# Mutating a Nanobody Against an SRPBCC Family Protein from Bacteroidota

The target is an SRPBCC family protein from Bacteroidota, and the binder is a nanobody; residues are numbered sequentially along each chain.

Target sequence: MKNETLIITRTFDAPQEQVFNAFSNVEALNAWWGPVQMKNTVISLDFKVGGIFHYKMEGHGQVNYARFLYTEINPFSKLVFRLAFVDEEINIIPPPFPIKFPMEILYDFKFEETNGKTTMTMTGVPVNGTAEEIEGFIGLNESMQQGFGASLDHLETYLKGDVITHP

Starting nanobody sequence: QVQLVESGGGLVQPGGRLRLSCAASGFTFSGYSFQWYRQSPGTERELVAAIRWGGDSTDYGDSVKGRFTISRDNAKTTVYLEMNSLKPEDTATYYCSAFNFFNDYWGRGTQVTVSS

Computed backbone of the complex, before any changes:
Amino acid sequence: MKNETLIITRTFDAPQEQVFNAFSNVEALNAWWGPVQMKNTVISLDFKVGGIFHYKMEGHGQVNYARFLYTEINPFSKLVFRLAFVDEEINIIPPPFPIKFPMEILYDFKFEETNGKTTMTMTGVPVNGTAEEIEGFIGLNESMQQGFGASLDHLETYLKGDVITHP
Amino acid sequence: QVQLVESGGGLVQPGGRLRLSCAASGFTFSGYSFQWYRQSPGTERELVAAIRWGGDSTDYGDSVKGRFTISRDNAKTTVYLEMNSLKPEDTATYYCSAFNFFNDYWGRGTQVTVSS
Repeated sequence: MKNETLIITRTFDAPQEQVFNAFSNVEALNAWWGPVQMKNTVISLDFKVGGIFHYKMEGHGQVNYARFLYTEINPFSKLVFRLAFVDEEINIIPPPFPIKFPMEILYDFKFEETNGKTTMTMTGVPVNGTAEEIEGFIGLNESMQQGFGASLDHLETYLKGDVITHP
Repeated sequence: QVQLVESGGGLVQPGGRLRLSCAASGFTFSGYSFQWYRQSPGTERELVAAIRWGGDSTDYGDSVKGRFTISRDNAKTTVYLEMNSLKPEDTATYYCSAFNFFNDYWGRGTQVTVSS
């Protein structure tokens, strides 16, 4: 049975507003967002529907750029955006993978607080991908679980006020 | 089980040459970029060479450019570092690394010593 949806659920020992706001400001995003193996830097952040978060990822002899295009922002319960790899001028480019992979992924984050803890459910689905691109997305599911899991460990550290070590 | 196993290190005279190999197993080789790093005691690990998964995009540290060449053989699932005109400053433990944007793997390293 094939699963075309990436689903990750994490519970943080922090209020919902605090967890949500880790996505909404430059200082937070510089601290926790992006592949943990790379140095991730906010280029610009326009946190509104139709706005762009543009960032740079450097490491392992590579420089790559990506952006969020926000499609829904419901403080403090929901955040939806399209993620794409881009050039420095924010033009969408093919992902830097040798495997066919969708040009855009729609990510949906839901936040729900219970007893002072926040459960975040992240889903990702391809946007208008070809059959080969969707197959690539499915084939990288386990890798994405590990990679996003590591980034969410950084978010947990950030929410506790501890220092995150970057490469 | 993922493994990156470096070999080909050793003792060599200044001006000599060595070829390091990194044999990879336990993952899809073509889905990863590969890197050689090195580290001397008391220093930070530094990037020596990188090769992207397309094979035609490489990058080198300034101190080794023109002397070292990284390559990959997808059929043998092996990455190489050809090291020419070796200097005492090249003495270090050399590590192979594989990266697919979501995770990375590291070898245990092989020692290169350049000394008369």

Every structure and every effect on binding described here was computed, and none was measured at the bench.

## Round 1: G31P

The starting design was the first incumbent. G31 sits in CDR1 of the binder, where it made only slight contact with the target's P98. The mutation G31P replaced it with a bulkier, more rigid residue.

Note on G31P: predicted binding went down. The incumbent was kept.

In the model, P31 packed against P98 and I99 of the target, so the contacts grew while the prediction worsened. The contacts do not explain this. Proline's restricted backbone may have suited the loop poorly.

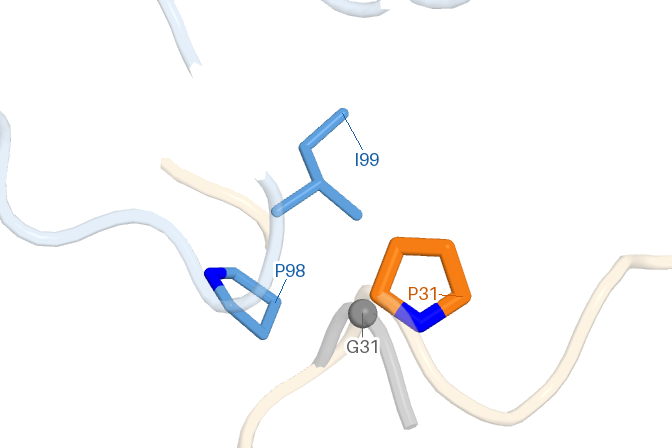
Close-up of G31P beside target residues P98 and I99, with the old side chain in gray, the new one in orange and the target in blue. Here and below, any dashes link polar atoms that lie close in one sampled model; the discussion ignores those that don't recur across predictions.

## Round 2: F99Y and D104H

Both mutations fell in CDR3. The binder's F99 packed against the target's Q37, M38 and H60. Its D104 lay against Q37 and hydrogen-bonded to H60. F99Y added a hydroxyl to the ring, and D104H exchanged an acid for an imidazole.

Mutant: F99Y with D104H; predicted classification: strongly affinity-reducing. The incumbent stayed in place.

The model gave no trustworthy placement for either new side chain, so there were no new contacts to read. One inference is that losing the acid beside H60 removed a favorable polar partner, but the pair was tested together and neither mutation can be blamed alone.

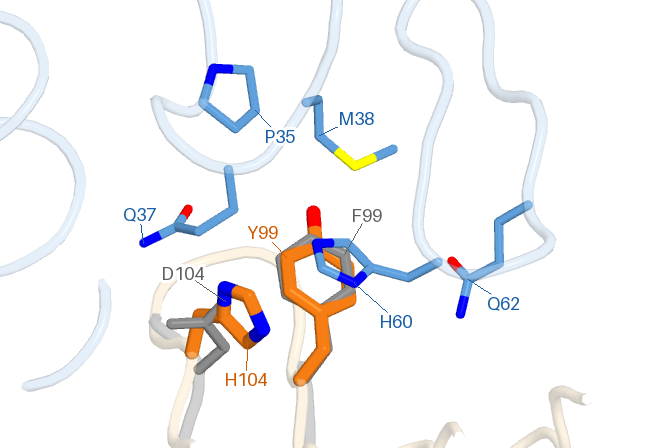
Close-up of F99Y and D104H, with target residues P35, Q37, M38, H60 and Q62.

## Round 3: G31P and A50R

G31P returned, now joined by A50R in CDR2. The binder's A50 was a small residue just grazing the target's H60 and G61, and arginine brought length and positive charge to that spot.

The interaction made by the G31P and A50R variant was predicted to lose strength against the incumbent, which was therefore retained.

R50 did form a hydrogen bond to the backbone of H60, and P31 packed on I99 and L140. Elsewhere, however, the binder's S33 lost its hydrogen bond to Q62, Q35 no longer packed on H60, and R52 no longer packed on Q62. A likely reading is that the large side chain disturbed its neighbors, though G31P had also scored worse alone.

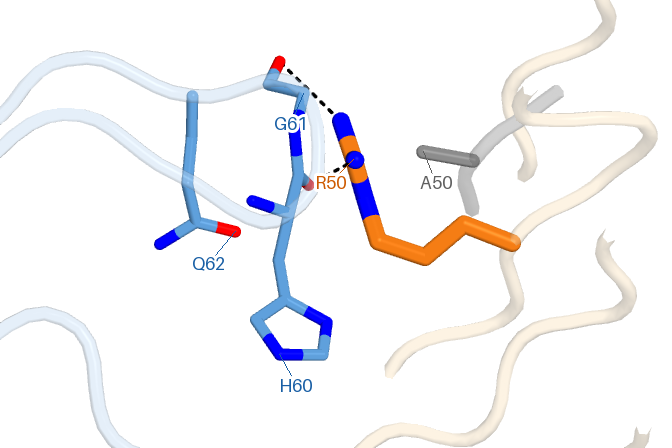
Close-up of A50R, with target residues H60, G61 and Q62.

## Round 4: G31D, R52K, F101P and N103T

Four mutations arrived together. In the binder, G31 barely met P98, and R52 both hydrogen-bonded to and packed on Q62. F101 was buried among P35, M38, M57, N64, F85, P96 and F97 of the target, while N103 hydrogen-bonded to Q146. The replacements were an acid, a lysine, a proline and a threonine.

Effect of the four mutations on target engagement: predicted to be greatly reduced relative to the incumbent, which was carried forward unchanged.

D31 packed on I99, K52 kept its packing on Q62 but not the hydrogen bond, and T103 made only weak contacts. P101 retained F97 alone from the old pocket. Losing a large aromatic side chain there probably mattered, although the four changes cannot be separated.

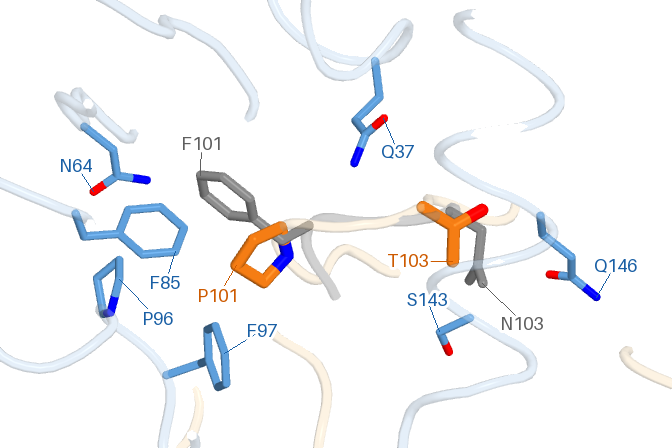
Close-up of F101P and N103T, with target residues Q37, N64, F85, P96, F97, S143 and Q146.

## Round 5: N100F and F102Y

These two mutations lay close together in CDR3. The binder's N100 hydrogen-bonded to the target's S143. Its F102 packed on F97, S143 and M144, and its backbone hydrogen-bonded to Q37. N100F exchanged a polar side chain for an aromatic one, while F102Y added a hydroxyl.

This binder carrying N100F and F102Y was predicted to outperform the incumbent in binding the target. Both mutations were carried forward.

F100 packed on F97, P98, I99 and L140, a largely hydrophobic patch, which plausibly repaid the lost hydrogen bond. Y102 packed on P35 and kept the backbone bond to Q37. The binder's F101 also changed partners, leaving P35, M38 and M57 for the target's own F101 and L140. The gain belongs to the pair, not to either mutation alone.

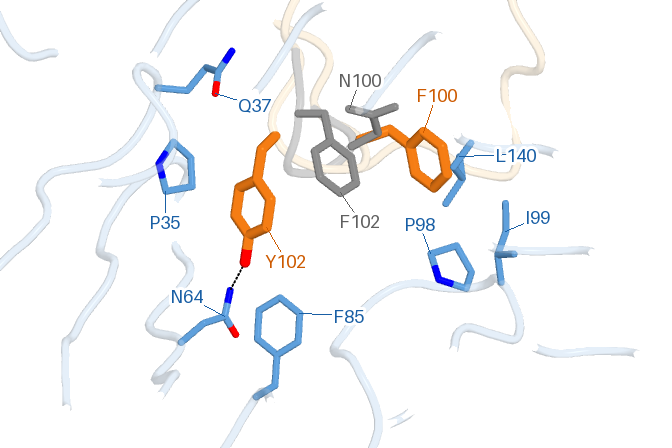
Close-up of N100F and F102Y, with target residues P35, Q37, N64, F85, P98, I99 and L140.

## Round 6: F101L

In the new incumbent, the binder's F101 packed on the target's F97, F101, L140, S143 and M144. F101L kept the side chain hydrophobic but removed the ring.

For F101L, predicted binding to the target was lower, and the mutation was dropped.

L101 held on to F97 and L140 but lost its packing on the target's F101, S143 and M144. The binder's D104 gained some packing on H60, without rescuing the prediction. The smaller, non-aromatic side chain probably filled the site less well.

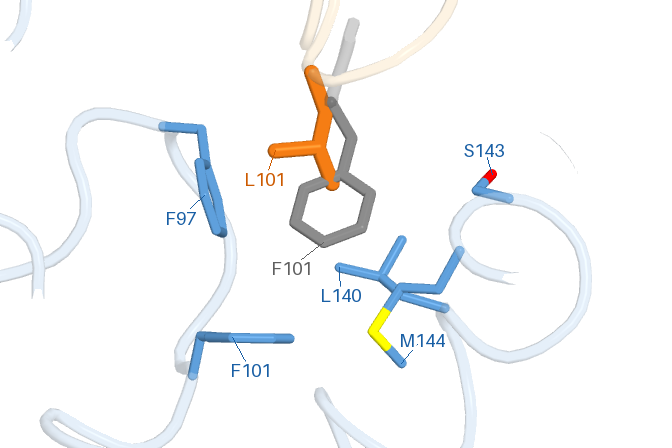
Close-up of F101L, with target residues F97, F101, L140, S143 and M144.

## Round 7: G31Y

Position 31 came up again, this time by itself. The incumbent still carried G31, which only skimmed the target's P98. G31Y introduced a large aromatic side chain.

Note on G31Y: predicted binding went up. The mutation was carried forward.

Y31 packed on P98 and I99, while the binder's R52 lost its packing on Q62. P31 had reached the same two target residues in Round 1 and fared worse, so contacts alone do not settle the matter. Tyrosine may suit this spot because it offers an aromatic surface without proline's backbone restriction.

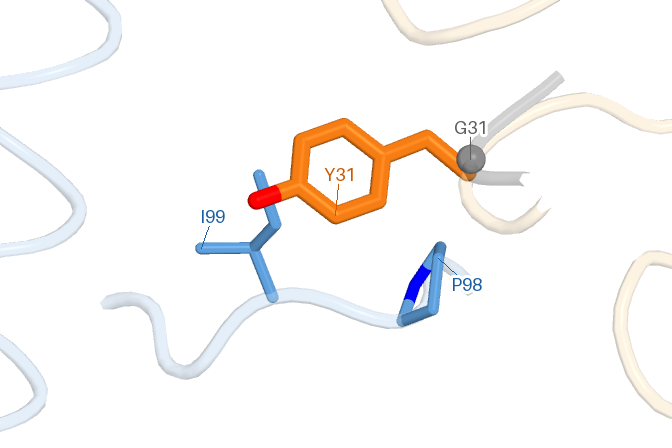
Close-up of G31Y, with target residues P98 and I99.

## Round 8: R52K, D56G, Y102F and N103T

The binder's R52 now made only passing contact with Q62 and P96, and D56 had no steady contact with the target. Y102 packed on P35, M144 and G147, with its backbone bonded to Q37. N103 lightly met Q37, S143 and Q146. The set shortened one basic side chain, removed an acid, took away the tyrosine hydroxyl and replaced asparagine with threonine.

Mutant: R52K, D56G, Y102F and N103T; predicted classification: affinity-enhancing. All four became part of the incumbent.

K52 packed on Q62. F102 kept its neighbors and the backbone bond, and added F148. G56 remained without steady contact, and T103 touched Q37 and S143 only lightly. The less polar ring of F102 may have suited its hydrophobic neighbors, but the improvement cannot be assigned to any one of the four.

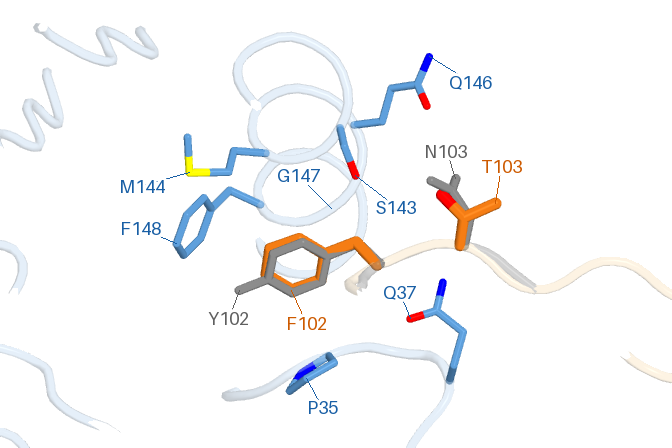
Close-up of Y102F and N103T, with target residues P35, Q37, S143, M144, Q146, G147 and F148.

## Round 9: F99L

The binder's F99 now packed on Q37, M38, H60 and Q62 of the target. F99L replaced the ring with a smaller aliphatic side chain.

The interaction made by the F99L variant was predicted to lose strength against the incumbent, so F99 was kept.

L99 packed on H60 alone. The loss of aromatic surface and size is a reasonable explanation.

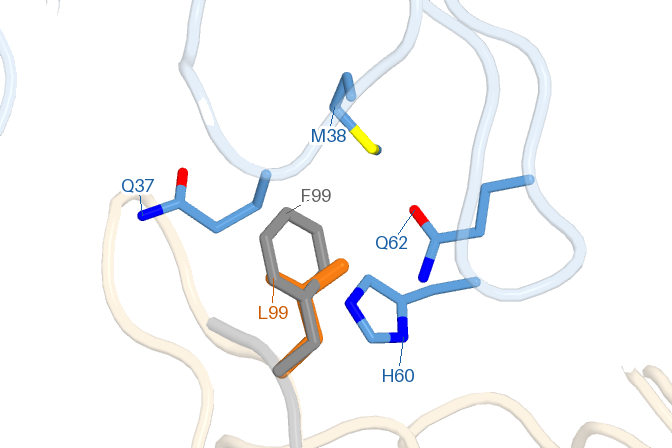
Close-up of F99L, with target residues Q37, M38, H60 and Q62.

## Round 10: S33Q, Q35Y, F99W and F102Y

In CDR1, the binder's S33 hydrogen-bonded to Q62, and Q35 both hydrogen-bonded to and packed on H60. In CDR3, F99 covered Q37, M38, H60 and Q62, while F102 packed on P35, M144, G147 and F148 and kept its backbone bond to Q37. The mutations enlarged the first three side chains and restored the hydroxyl at 102.

Effect of S33Q, Q35Y, F99W and F102Y on target engagement: predicted to be much reduced relative to the incumbent, which remained in place.

No reliable arrangement of the mutated residues emerged. Added bulk at several neighboring positions may have been too much to accommodate, but the model does not show which change was responsible.

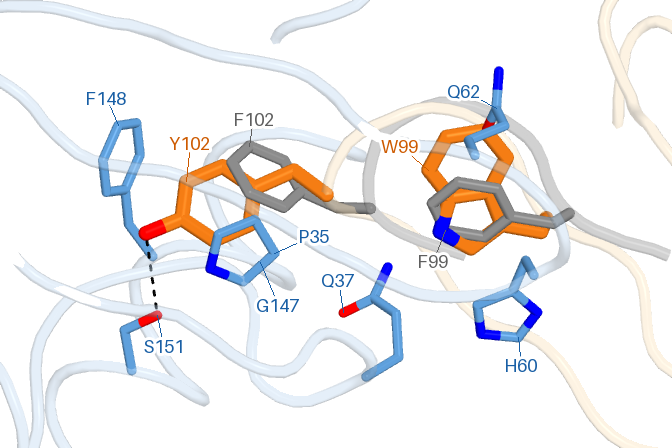
Close-up of F99W and F102Y, with target residues P35, Q37, H60, Q62, G147, F148 and S151.

## Round 11: Y31D, F34M, G54D and D104P

The binder's Y31 packed on P98 and I99, and D104 packed on Q37 and H60 while hydrogen-bonding to H60. F34 and G54 had no steady contact with the target. The mutations placed acids at 31 and 54, methionine at 34 and proline at 104.

This binder carrying Y31D, F34M, G54D and D104P was predicted to underperform the incumbent by a wide margin, and none of the four was kept.

The new side chains could not be placed with confidence. Proline cannot reproduce the side-chain hydrogen bonding of aspartate, so D104P is a plausible contributor, but not an isolated cause.

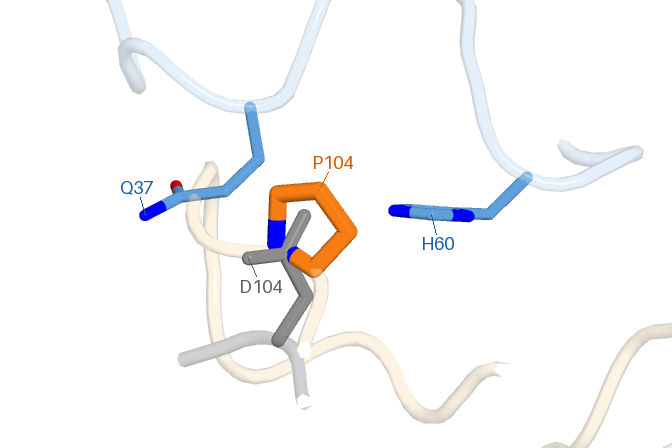
Close-up of D104P laid onto the earlier design's pose, with target residues Q37 and H60.

## Round 12: Q35E and S97H

The binder's Q35 hydrogen-bonded to and packed on H60, and S97 only brushed the same target residue. Q35E introduced a negative charge at nearly constant size, while S97H introduced a larger ring.

For Q35E with S97H, predicted binding to the target was far lower, and the incumbent was retained.

E35 preserved both contacts with H60, and H97 still only brushed it. Yet the whole pose shifted: S33 lost its bond to Q62, Y37 lost its contacts with H60, and the binder's F101 moved toward P35, M57 and N64. The added charge or bulk may have upset the packing, though the pair leaves the cause open.

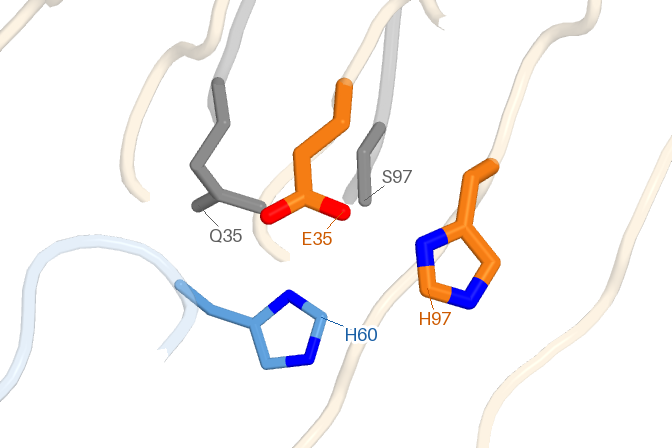
Close-up of Q35E and S97H, with target residue H60.

## Round 13: F101I

The binder's F101 still packed on F97, F101, L140, S143 and M144 of the target. F101I put a branched aliphatic side chain in its place.

Note on F101I: predicted binding went down. F101 stayed.

I101 kept only F97 and L140, and the neighboring F100 lost its packing on F97. As with leucine, the missing ring probably left the site less well filled.

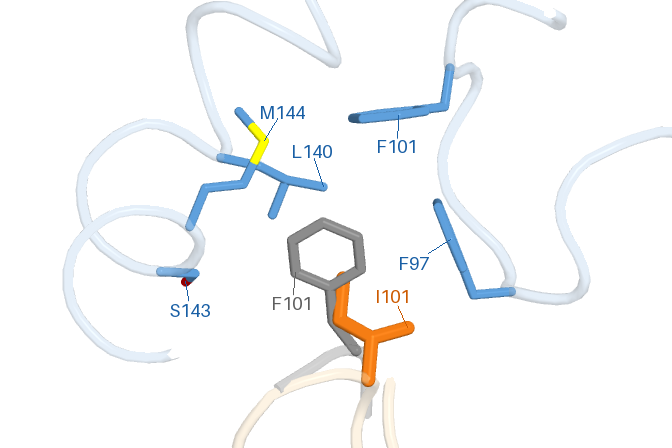
Close-up of F101I, with target residues F97, F101, L140, S143 and M144.

## Round 14: Q35Y, W53L, S97N and F101L

The binder's Q35 engaged H60 by hydrogen bonding and packing, W53 in CDR2 packed on P96, F97 and P98, S97 brushed H60, and F101 filled its usual site. Two of the mutations, W53L and F101L, removed aromatic rings.

Mutant: Q35Y, W53L, S97N and F101L; predicted classification: strongly affinity-reducing. The incumbent was unchanged.

The mutated residues had no dependable modelled positions. Loss of aromatic surface is a likely part of the cause, since F101L had also fared worse alone, but the shares of the other three are unknown.

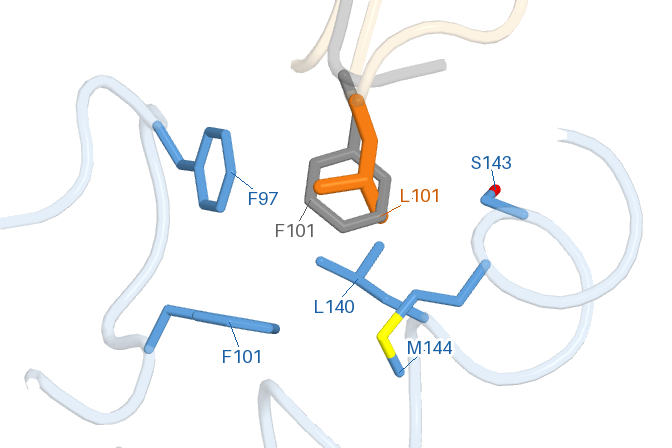
Close-up of F101L in this variant, with target residues F97, F101, L140, S143 and M144.

## Round 15: A50E, D59R, F100E and F101W

The binder's A50 lightly touched H60 and G61, and D59 lightly touched G61. F100 packed on F97, P98, I99 and L140, beside F101 in its own site. The mutations put a charge at 50, reversed the charge at 59, replaced the F100 ring with an acid and enlarged the one at 101.

The interaction made by the A50E, D59R, F100E and F101W variant was predicted to lose much of its strength against the incumbent, which stood.

None of the four side chains settled into a credible position. A charged glutamate is a poor match for the hydrophobic patch that F100 covered, which may have contributed, but the mutations were not separated.

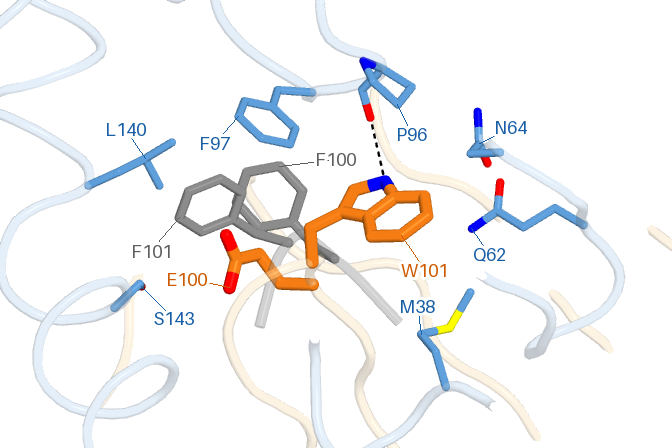
Close-up of F100E and F101W, with target residues M38, Q62, N64, P96, F97, L140 and S143.

## The final design

The overall best was the incumbent from Round 8, carrying G31Y, R52K, D56G, N100F, F102F (unchanged from the start after its detour through tyrosine) and N103T. It was predicted to bind far better than the starting design.

Final nanobody sequence: QVQLVESGGGLVQPGGRLRLSCAASGFTFSYYSFQWYRQSPGTERELVAAIKWGGGSTDYGDSVKGRFTISRDNAKTTVYLEMNSLKPEDTATYYCSAFFFFTDYWGRGTQVTVSS

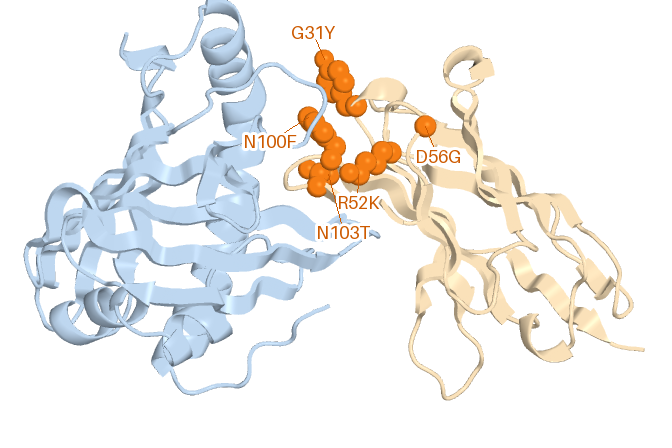
The whole final complex, with the target in pale blue, the binder in pale orange and the side chains that differ from the start shown as orange spheres.

## What this target wants from a binder

The predictions favor an aromatic CDR3 against the target's hydrophobic surface. At binder position 101, phenylalanine is best supported: leucine and isoleucine each did worse alone, while proline and tryptophan appeared only in failed combinations. Position 99 also favors phenylalanine over leucine; tyrosine and tryptophan there remain unresolved. Phenylalanine at 100 suits the patch of F97, P98, I99 and L140, though it arrived with a second mutation. At 102, both phenylalanine and tyrosine occurred in improved designs, so an aromatic ring seems useful and the hydroxyl undecided.

At position 31, tyrosine is favored against P98 and I99. Proline did worse alone, and aspartate appeared only in failed groups. W53 covers the neighboring P96, F97 and P98, and its one replacement, leucine, was never tested alone.

Around H60 and Q62, the predictions favor compact polar contacts: S33, Q35 and D104, with Y37 alongside. Changes at 33, 35 and 104 accompanied large predicted losses, always in combination. Lysine at 52 is acceptable but unproven as an improvement in itself, having appeared in both a better and a much worse group. Position 50 is best left small, since neither charged replacement helped, though neither was isolated.

The main things to avoid are trimming the rings at 99 and 101, placing acids against the hydrophobic patch, and crowding the polar region around H60.